User: What surface does this antibody Fv cover on its target, a bacterial ferredoxin?

Target: MAIDKVWRDDDINTCVACKICQSFAPRVFKVFDKMIVMPGVDYDKYENEIREAVESCPTGIIKIEHK

Starting design: VH: EVQLLESGGGLVQPGGSLRLSCAASGFTFGKHLMSWVRQAPGKGLEWVSAISSNADGTYYADSVKGRFTISRDNSKNTLYLQMNSLRDEDTAVYYCAKLTYHPNTIFISDWGQGTLVTVSS VL: DIQMTQSPSSLSASVGDRVTITCQASQDIQLWANWYQQRPGKAPKLLIFEARKLHTGVPSRFSGSGSGTDFTFTISSLQPEDIATYYCQQLYDIAWTFGQGTKLEIK

The two are predicted to dock like this:
């Protein structure tokens, strides 16, 4: 399934700046203090990396929505 | 109103040390990434260092690594820069900078007025 | 480090002129370019973030465009108070490098 949206859900938990998501998908996620989802990215290009980041996030704050 | 007031600049000989402070008000200091940016006289802006909101992450320009230490005290709303082993090329106005997160980016939203550090024999 | 190469280094223009400044990143920084104004003797202030977005309170004569490696900053109709040096900055990766600046004078 094509990925339409990726975002940080701050209502669930706070990002702990572990940088695991950046390690999987450095073109999608940036972490200096908390994770930022990069704008203007073709998320389908990084689908596997994004799914690994979602599964590995210790606070479960990374959300995706399919087209 | 966001206010950032730098202090601690002055004249120092090469090899000397200075500690800069930045007193912050008008925002929740402990929720913001903070940075130091410097400007040598007549020259452009140079990023120096940044520190995460809880102080767990510190970042440095290569030109200052091992000599400068950024720190913060969130209970006092104060950012610090300890500068050791100062060199002539460290002569600059040093600005305190507040970072703001936008959903998809980060930017310097506010700057202090700067404090001058002069390193001279 | 990502280098930001700004052009021109200086320029002179008349009130009412359209002014364009460019900035080239040494690698793809997506939309992570910001533009700052520094008036003589003052601290810098943010004008444009995320390559294209106006910061709150910035007059609409200022605009930004571009993505990837090539970024453009424009003043649509130069005003006397726009005398300043303008800087681009990338925040894509540490170190958060600035361009060398463009000094704008009004003739």
């Amino acid at each position: 399934m094509a990925i339409d949206k990726v975002w940080r859900d701050d209502d669930i938990n706070t990002c702990v700046a572990c940088k695991i998501c950046q390690s999987f998908a450095p073109r999608v996620f940036k972490v200096f203090d908390k994770m930022i989802v990069m704008p203007g990215v073709d998320y389908d290009k990084y689908e596997n990396e994004i799914r690994e980041a979602v599964e590995s996030c210790p606070t479960g704050i990374i959300k995706i929505e399919h087209k | 109103e966001v206010q950032l007031l730098e202090s601690g600049g002055g004249l120092v000989q090469p090899g000397g040390s200075l500690r800069l402070s930045c007193a912050a008000s008008g925002f929740t200091f402990g929720k913001h990434l903070m940075s130091w940016v410097r400007q040598a006289p007549g020259k452009g802006l140079e990023w120096v260092s940044a520190i995460s909101s809880n102080a767990d992450g510190t970042y440095y320009a290569d030109s200052v690594k091992g000599r400068f230490t950024i720190s913060r005290d969130n209970s006092k709303n104060t950012l610090y820069l300890q500068m050791n082993s100062l060199r002539d090329e460290d002569t600059a106005v040093y600005y305190c900078a507040k970072l703001t997160y936008h959903p998809n980016t980060i930017f310097i939203s506010d700057w202090g007025q700067g404090t001058l550090v002069t390193v001279s024999s | 480090d990502i280098q930001m190469t700004q052009s021109p280094s200086s320029l002179s223009a008349s009130v009412g002129d359209r002014v364009t400044i460019t900035c080239q990143a040494s690698q793809d920084i997506q939309l992570w370019a910001n533009w700052y104004q520094q008036r003589p003797g003052k601290a810098p202030k943010l004008l444009i973030f995320e390559a294209r977005k106006l910061h709150t309170g910035v007059p609409s004569r200022f605009s930004g465009s571009g993505s990837g490696t090539d970024f453009t900053f424009t003043i649509s109709s130069l005003q006397p108070e726009d005398i300043a040096t303008y800087y681009c900055q990338q925040l894509y990766d540490i170190a958060w490098t600035f361009g060398q600046g463009t000094k704008l004078e009004i003739k």

Advisor: Mostly loops, from Arg27 to Pro39, where hydrophobic Phe32, Ile36 and Met38 mix with charged Lys30, Asp33 and Lys34. Binder residues are marked HC (heavy chain) or LC (light chain), numbered sequentially along each; unmarked residues are the target's. All structures and binding changes here are computed, not measured.

User: What's the binding outcome of HC Tyr101 to Lys?

Advisor: A predicted reduction. In CDR-H3, the tyrosine lies against Asp33, Lys34 and Ile36 and hydrogen-bonds to the backbone of the first two. With lysine, no reliable complex emerges. A positive charge near Lys34 may be unwelcome.

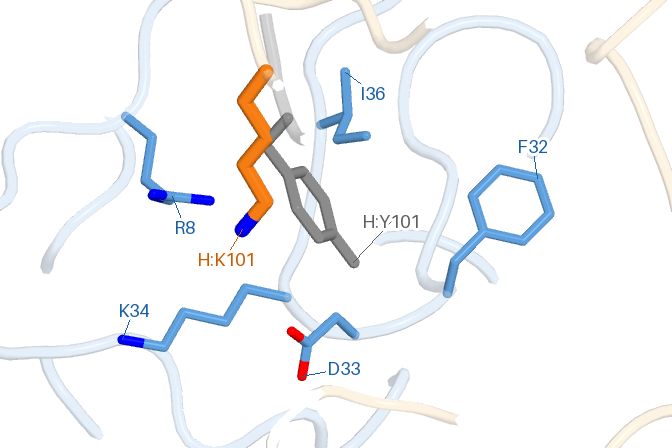
HC Tyr101 to Lys near Asp33, Lys34 and Ile36, with the old side chain gray, the new orange and target residues blue. Here and below, any dashes link polar atoms that lie close in one sampled model; the description keeps to bonds found in a majority of the models.

User: Would a variant with HC Ser52 to Thr and HC Asn104 to Asp beat the parent sequence?

Advisor: Most likely, by prediction, so both carry forward. HC Thr52 keeps serine's contact with Asp33, while HC Asp104 only grazes Pro39, where asparagine rested. HC Pro103 gains contact with Arg8 and a backbone hydrogen bond to Val37, though LC Trp32 leaves Lys30 and Phe32. A better-seated CDR-H3 may explain the gain, but neither substitution can be credited alone.

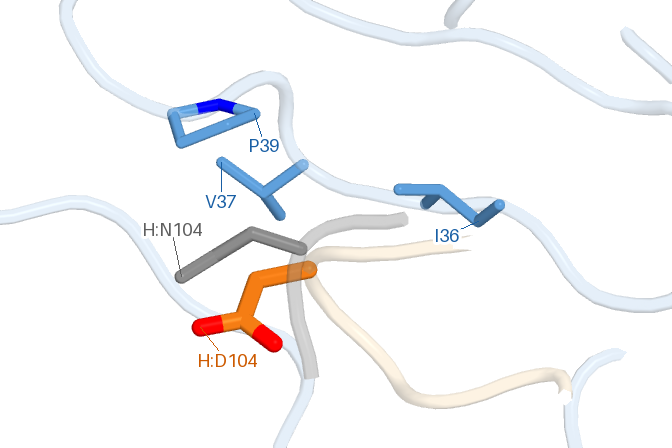
HC Asn104 to Asp near Ile36, Val37 and Pro39.

User: With HC Ser53 to Ala and LC Ile94 to Thr, is the complex more or less stable?

Advisor: Less stable, as modelled. In CDR-H2, alanine keeps the backbone hydrogen bond to Asp33 but loses the hydroxyl's. LC Thr94 still touches Phe32, though it is more polar than isoleucine, and LC Tyr92 loses its backbone bond to Lys30. Either substitution could be responsible.

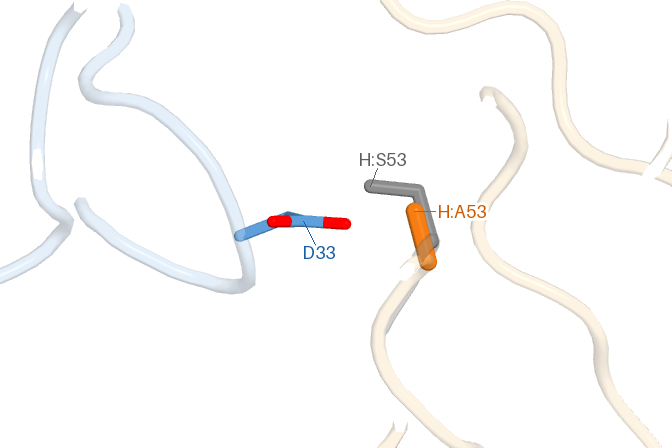
HC Ser53 to Ala beside Asp33.

User: What does HC Tyr101 to Glu do to binding?

Advisor: It brings a predicted improvement and joins the parent sequence. Glutamate keeps the Lys34 backbone bond and contact with Lys34 and Ile36, but gives up tyrosine's contacts with Phe32 and Asp33 and sits near Asp33's like charge. Those contacts don't explain the gain; attraction to nearby Lys34 might, which also fits lysine's result.

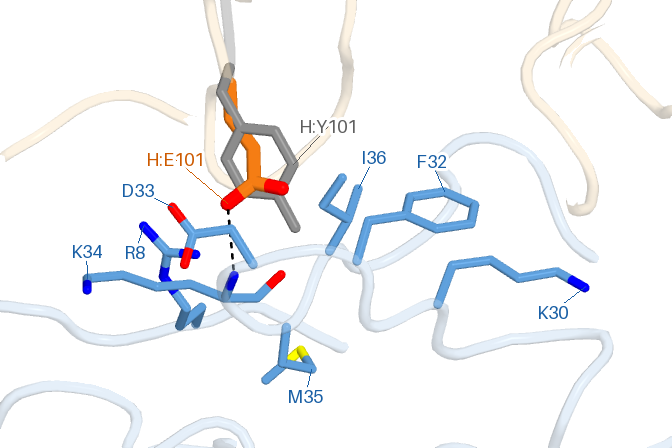
HC Tyr101 to Glu among Arg8, Asp33, Lys34 and Ile36.

User: If HC Pro103 to Lys were built, would it outdo the parent sequence?

Advisor: Probably not; they are predicted to be even. Lysine keeps the Val37 bond and trades proline's packing on Arg8 for a bond to its backbone and a salt bridge with Asp10. HC Glu101 loses packing against Lys34, perhaps offsetting this. Proline stays.

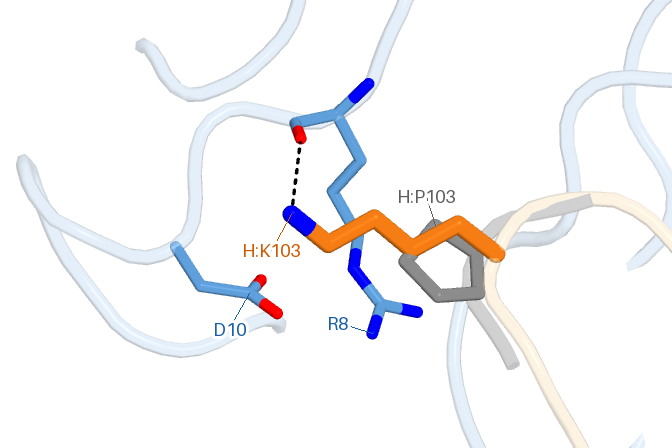
HC Pro103 to Lys near Arg8 and Asp10.

User: Would HC Ser53 to Pro with LC Asp93 to Glu make the complex more or less stable?

Advisor: Far less stable, in prediction. The parent's HC Ser53 bonds to Asp33, and LC Asp93 pairs with Lys30; the variant has no dependable placement. Proline lacks both a hydroxyl and a backbone NH, a plausible cause, though the longer glutamate could contribute.

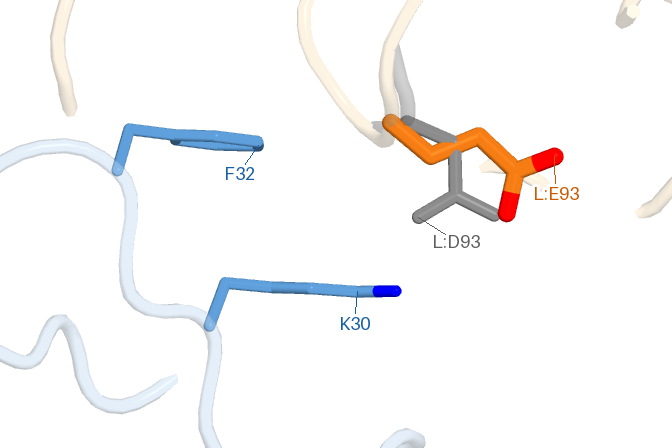
LC Asp93 to Glu near Lys30 and Phe32, with the variant laid onto the earlier design's pose.

User: What's the outcome for LC Trp32 to Met?

Advisor: Better predicted binding, so it is kept. This CDR-L1 residue shifts from Ile36 and Met38 to Met38 and Pro39. HC Ile106 reaches Phe32, HC Glu101 bonds to Asp33's backbone, and LC Asp28's backbone bonds to Arg27, while LC Gln30 leaves Met38 and LC Tyr92 loses its Lys30 backbone bond. A slimmer, flexible side chain may let its neighbors settle closer.

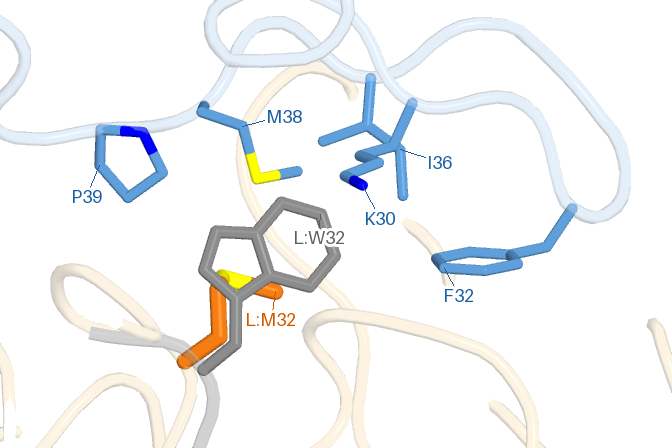
LC Trp32 to Met near Ile36, Met38 and Pro39.

User: Would an HC Leu33 to Met variant beat the parent sequence?

Advisor: Probably not; the prediction is a tie, and leucine remains. Both hydrophobic side chains rest against Phe32 and Asp33 from CDR-H1. HC Glu101 exchanges its Asp33 backbone bond for a salt bridge with Arg8, apparently an even trade.

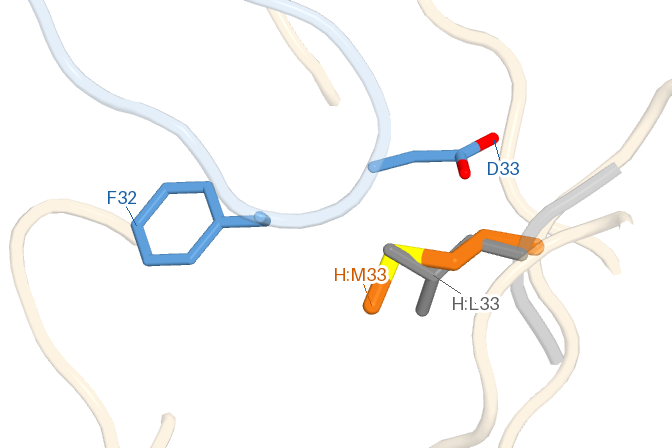
HC Leu33 to Met beside Phe32 and Asp33.

User: How does stability change with HC Glu101 to Tyr and HC Pro103 to Lys?

Advisor: It is predicted to fall. Tyrosine makes glutamate's backbone bonds, but this time lysine merely brushes Ile36, and proline's Arg8 and Val37 contacts vanish. HC Tyr59 also leaves Phe32. The earlier single substitutions point toward losing glutamate as the cause, though the two may interact.

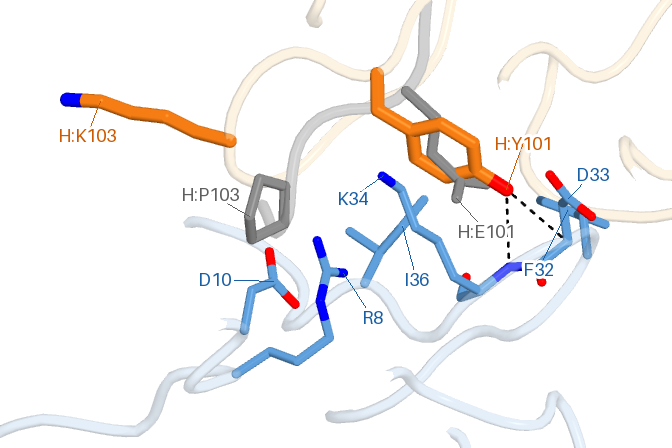
HC Glu101 to Tyr and HC Pro103 to Lys near Arg8, Asp33, Lys34 and Ile36.

User: What comes of HC Leu33 to Phe with LC Asp28 to Glu?

Advisor: Weaker predicted binding. Phenylalanine keeps leucine's partners, but HC Tyr59 loses its packing on Phe32, possibly through crowding. LC Glu28 hardly reaches Arg27, forfeiting aspartate's salt bridge and backbone bond. The two effects can't be separated.

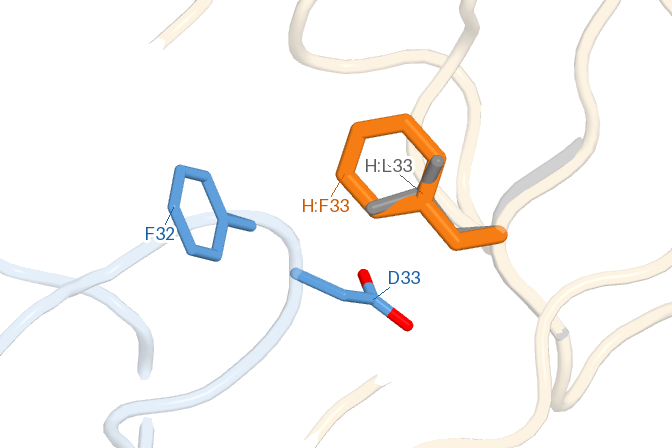
HC Leu33 to Phe beside Phe32 and Asp33.

User: Would HC Asp104 to Met bind better than the parent sequence?

Advisor: Probably not; they come out level in prediction. Methionine settles against Val37 and Pro39, which aspartate only skims, yet the added contact brings no clear benefit. Aspartate stays.

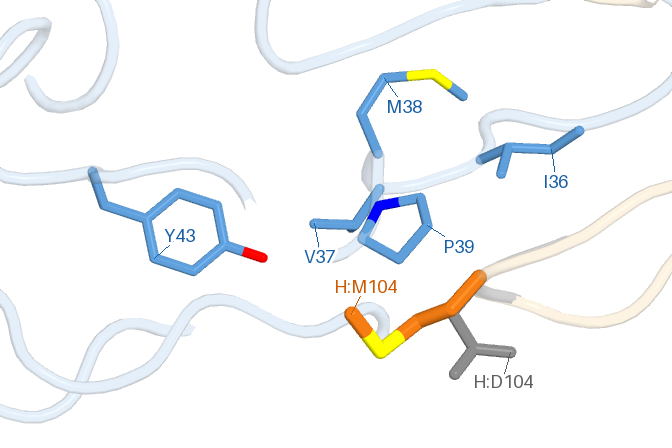
HC Asp104 to Met near Val37 and Pro39.

User: With HC Asp104 to Pro, is the complex more or less stable?

Advisor: Less stable, as computed. Proline touches Pro39, but HC Pro103 loses its Val37 bond, and HC Glu101 loses its Asp33 backbone bond and Lys34 packing. A second consecutive proline probably distorts the loop.

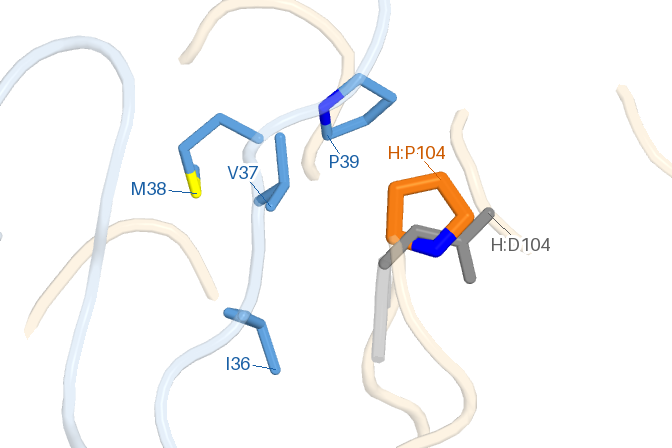
HC Asp104 to Pro near Val37 and Pro39.

User: What's the effect of HC Glu101 to Asp with LC Leu31 to Val?

Advisor: No meaningful predicted shift, so neither is kept. The shorter acid replaces glutamate's backbone bonds and packing with a salt bridge to Lys34, while valine, like leucine, touches Pro39. This fits the idea that negative charge suits HC position 101.

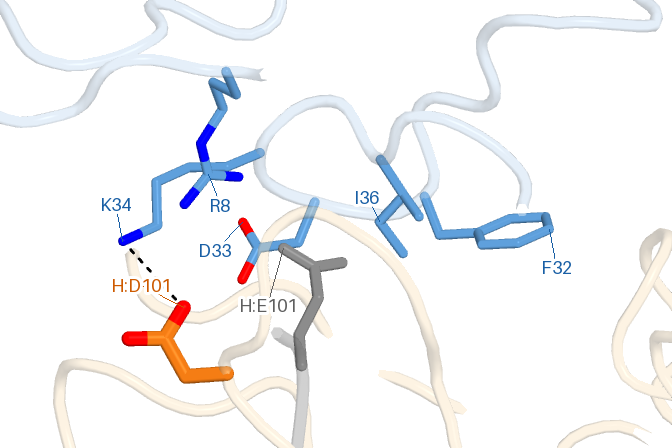
HC Glu101 to Asp near Asp33, Lys34 and Ile36.

User: Would an HC Leu33 to Arg variant surpass the parent sequence?

Advisor: No, it is predicted to fall far short. Arginine still touches Phe32 and Asp33 but forms no salt bridge with the latter, and HC Glu101 loses both backbone bonds. A bulky charged group may disrupt a site that accepts leucine or methionine.

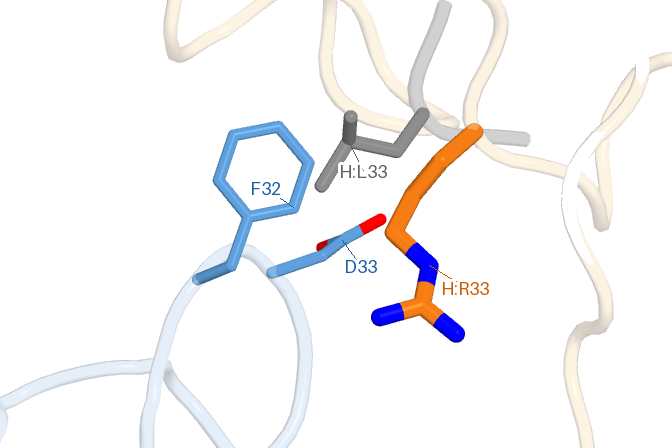
HC Leu33 to Arg beside Phe32 and Asp33.

User: Does LC Asp28 to Pro make the complex more or less stable?

Advisor: About equally stable, as modelled, so aspartate remains. Proline gives up the salt bridge and backbone bond to Arg27. LC Gln30 moves from Arg27 to Val41, and LC Leu31 gains Gly40, which may compensate.

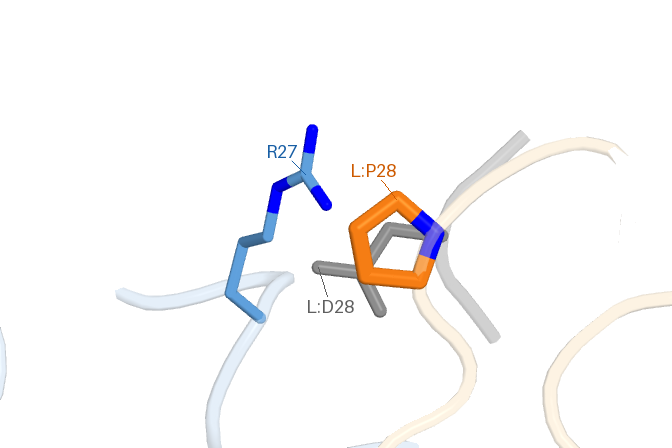
LC Asp28 to Pro beside Arg27.

User: Which design is best overall?

Advisor: The one combining HC Ser52 to Thr, HC Tyr101 to Glu, HC Asn104 to Asp and LC Trp32 to Met. Its interface is confidently modelled, with far better predicted binding than the start.

Final design: VH: EVQLLESGGGLVQPGGSLRLSCAASGFTFGKHLMSWVRQAPGKGLEWVSAITSNADGTYYADSVKGRFTISRDNSKNTLYLQMNSLRDEDTAVYYCAKLTEHPDTIFISDWGQGTLVTVSS VL: DIQMTQSPSSLSASVGDRVTITCQASQDIQLMANWYQQRPGKAPKLLIFEARKLHTGVPSRFSGSGSGTDFTFTISSLQPEDIATYYCQQLYDIAWTFGQGTKLEIK

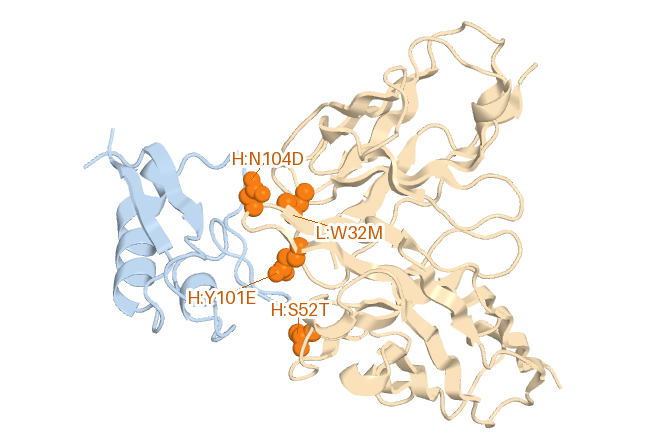
The whole final complex, target pale blue and binder pale orange, with side chains that differ from the start as orange spheres.

User: What does this target want from a binder?

Advisor: The predictions favor hydrophobic cover for Phe32, from HC Leu33, HC Tyr59, HC Ile106, LC Ile94 and LC Trp96, and a flexible LC Met32 against Met38 and Pro39. They favor an acid at HC position 101 near Lys34, and a CDR-H3 shape that lets HC position 103 bond to Val37's backbone. HC Ser53's hydroxyl at Asp33 and LC Asp93's charge at Lys30 look worth keeping, though neither is varied alone.

They disfavor lysine at HC position 101, arginine at HC position 33 and proline at HC position 104, and possibly proline at HC position 53. Extra contacts at the margins, such as a salt bridge to Asp10, bring no predicted gain by themselves.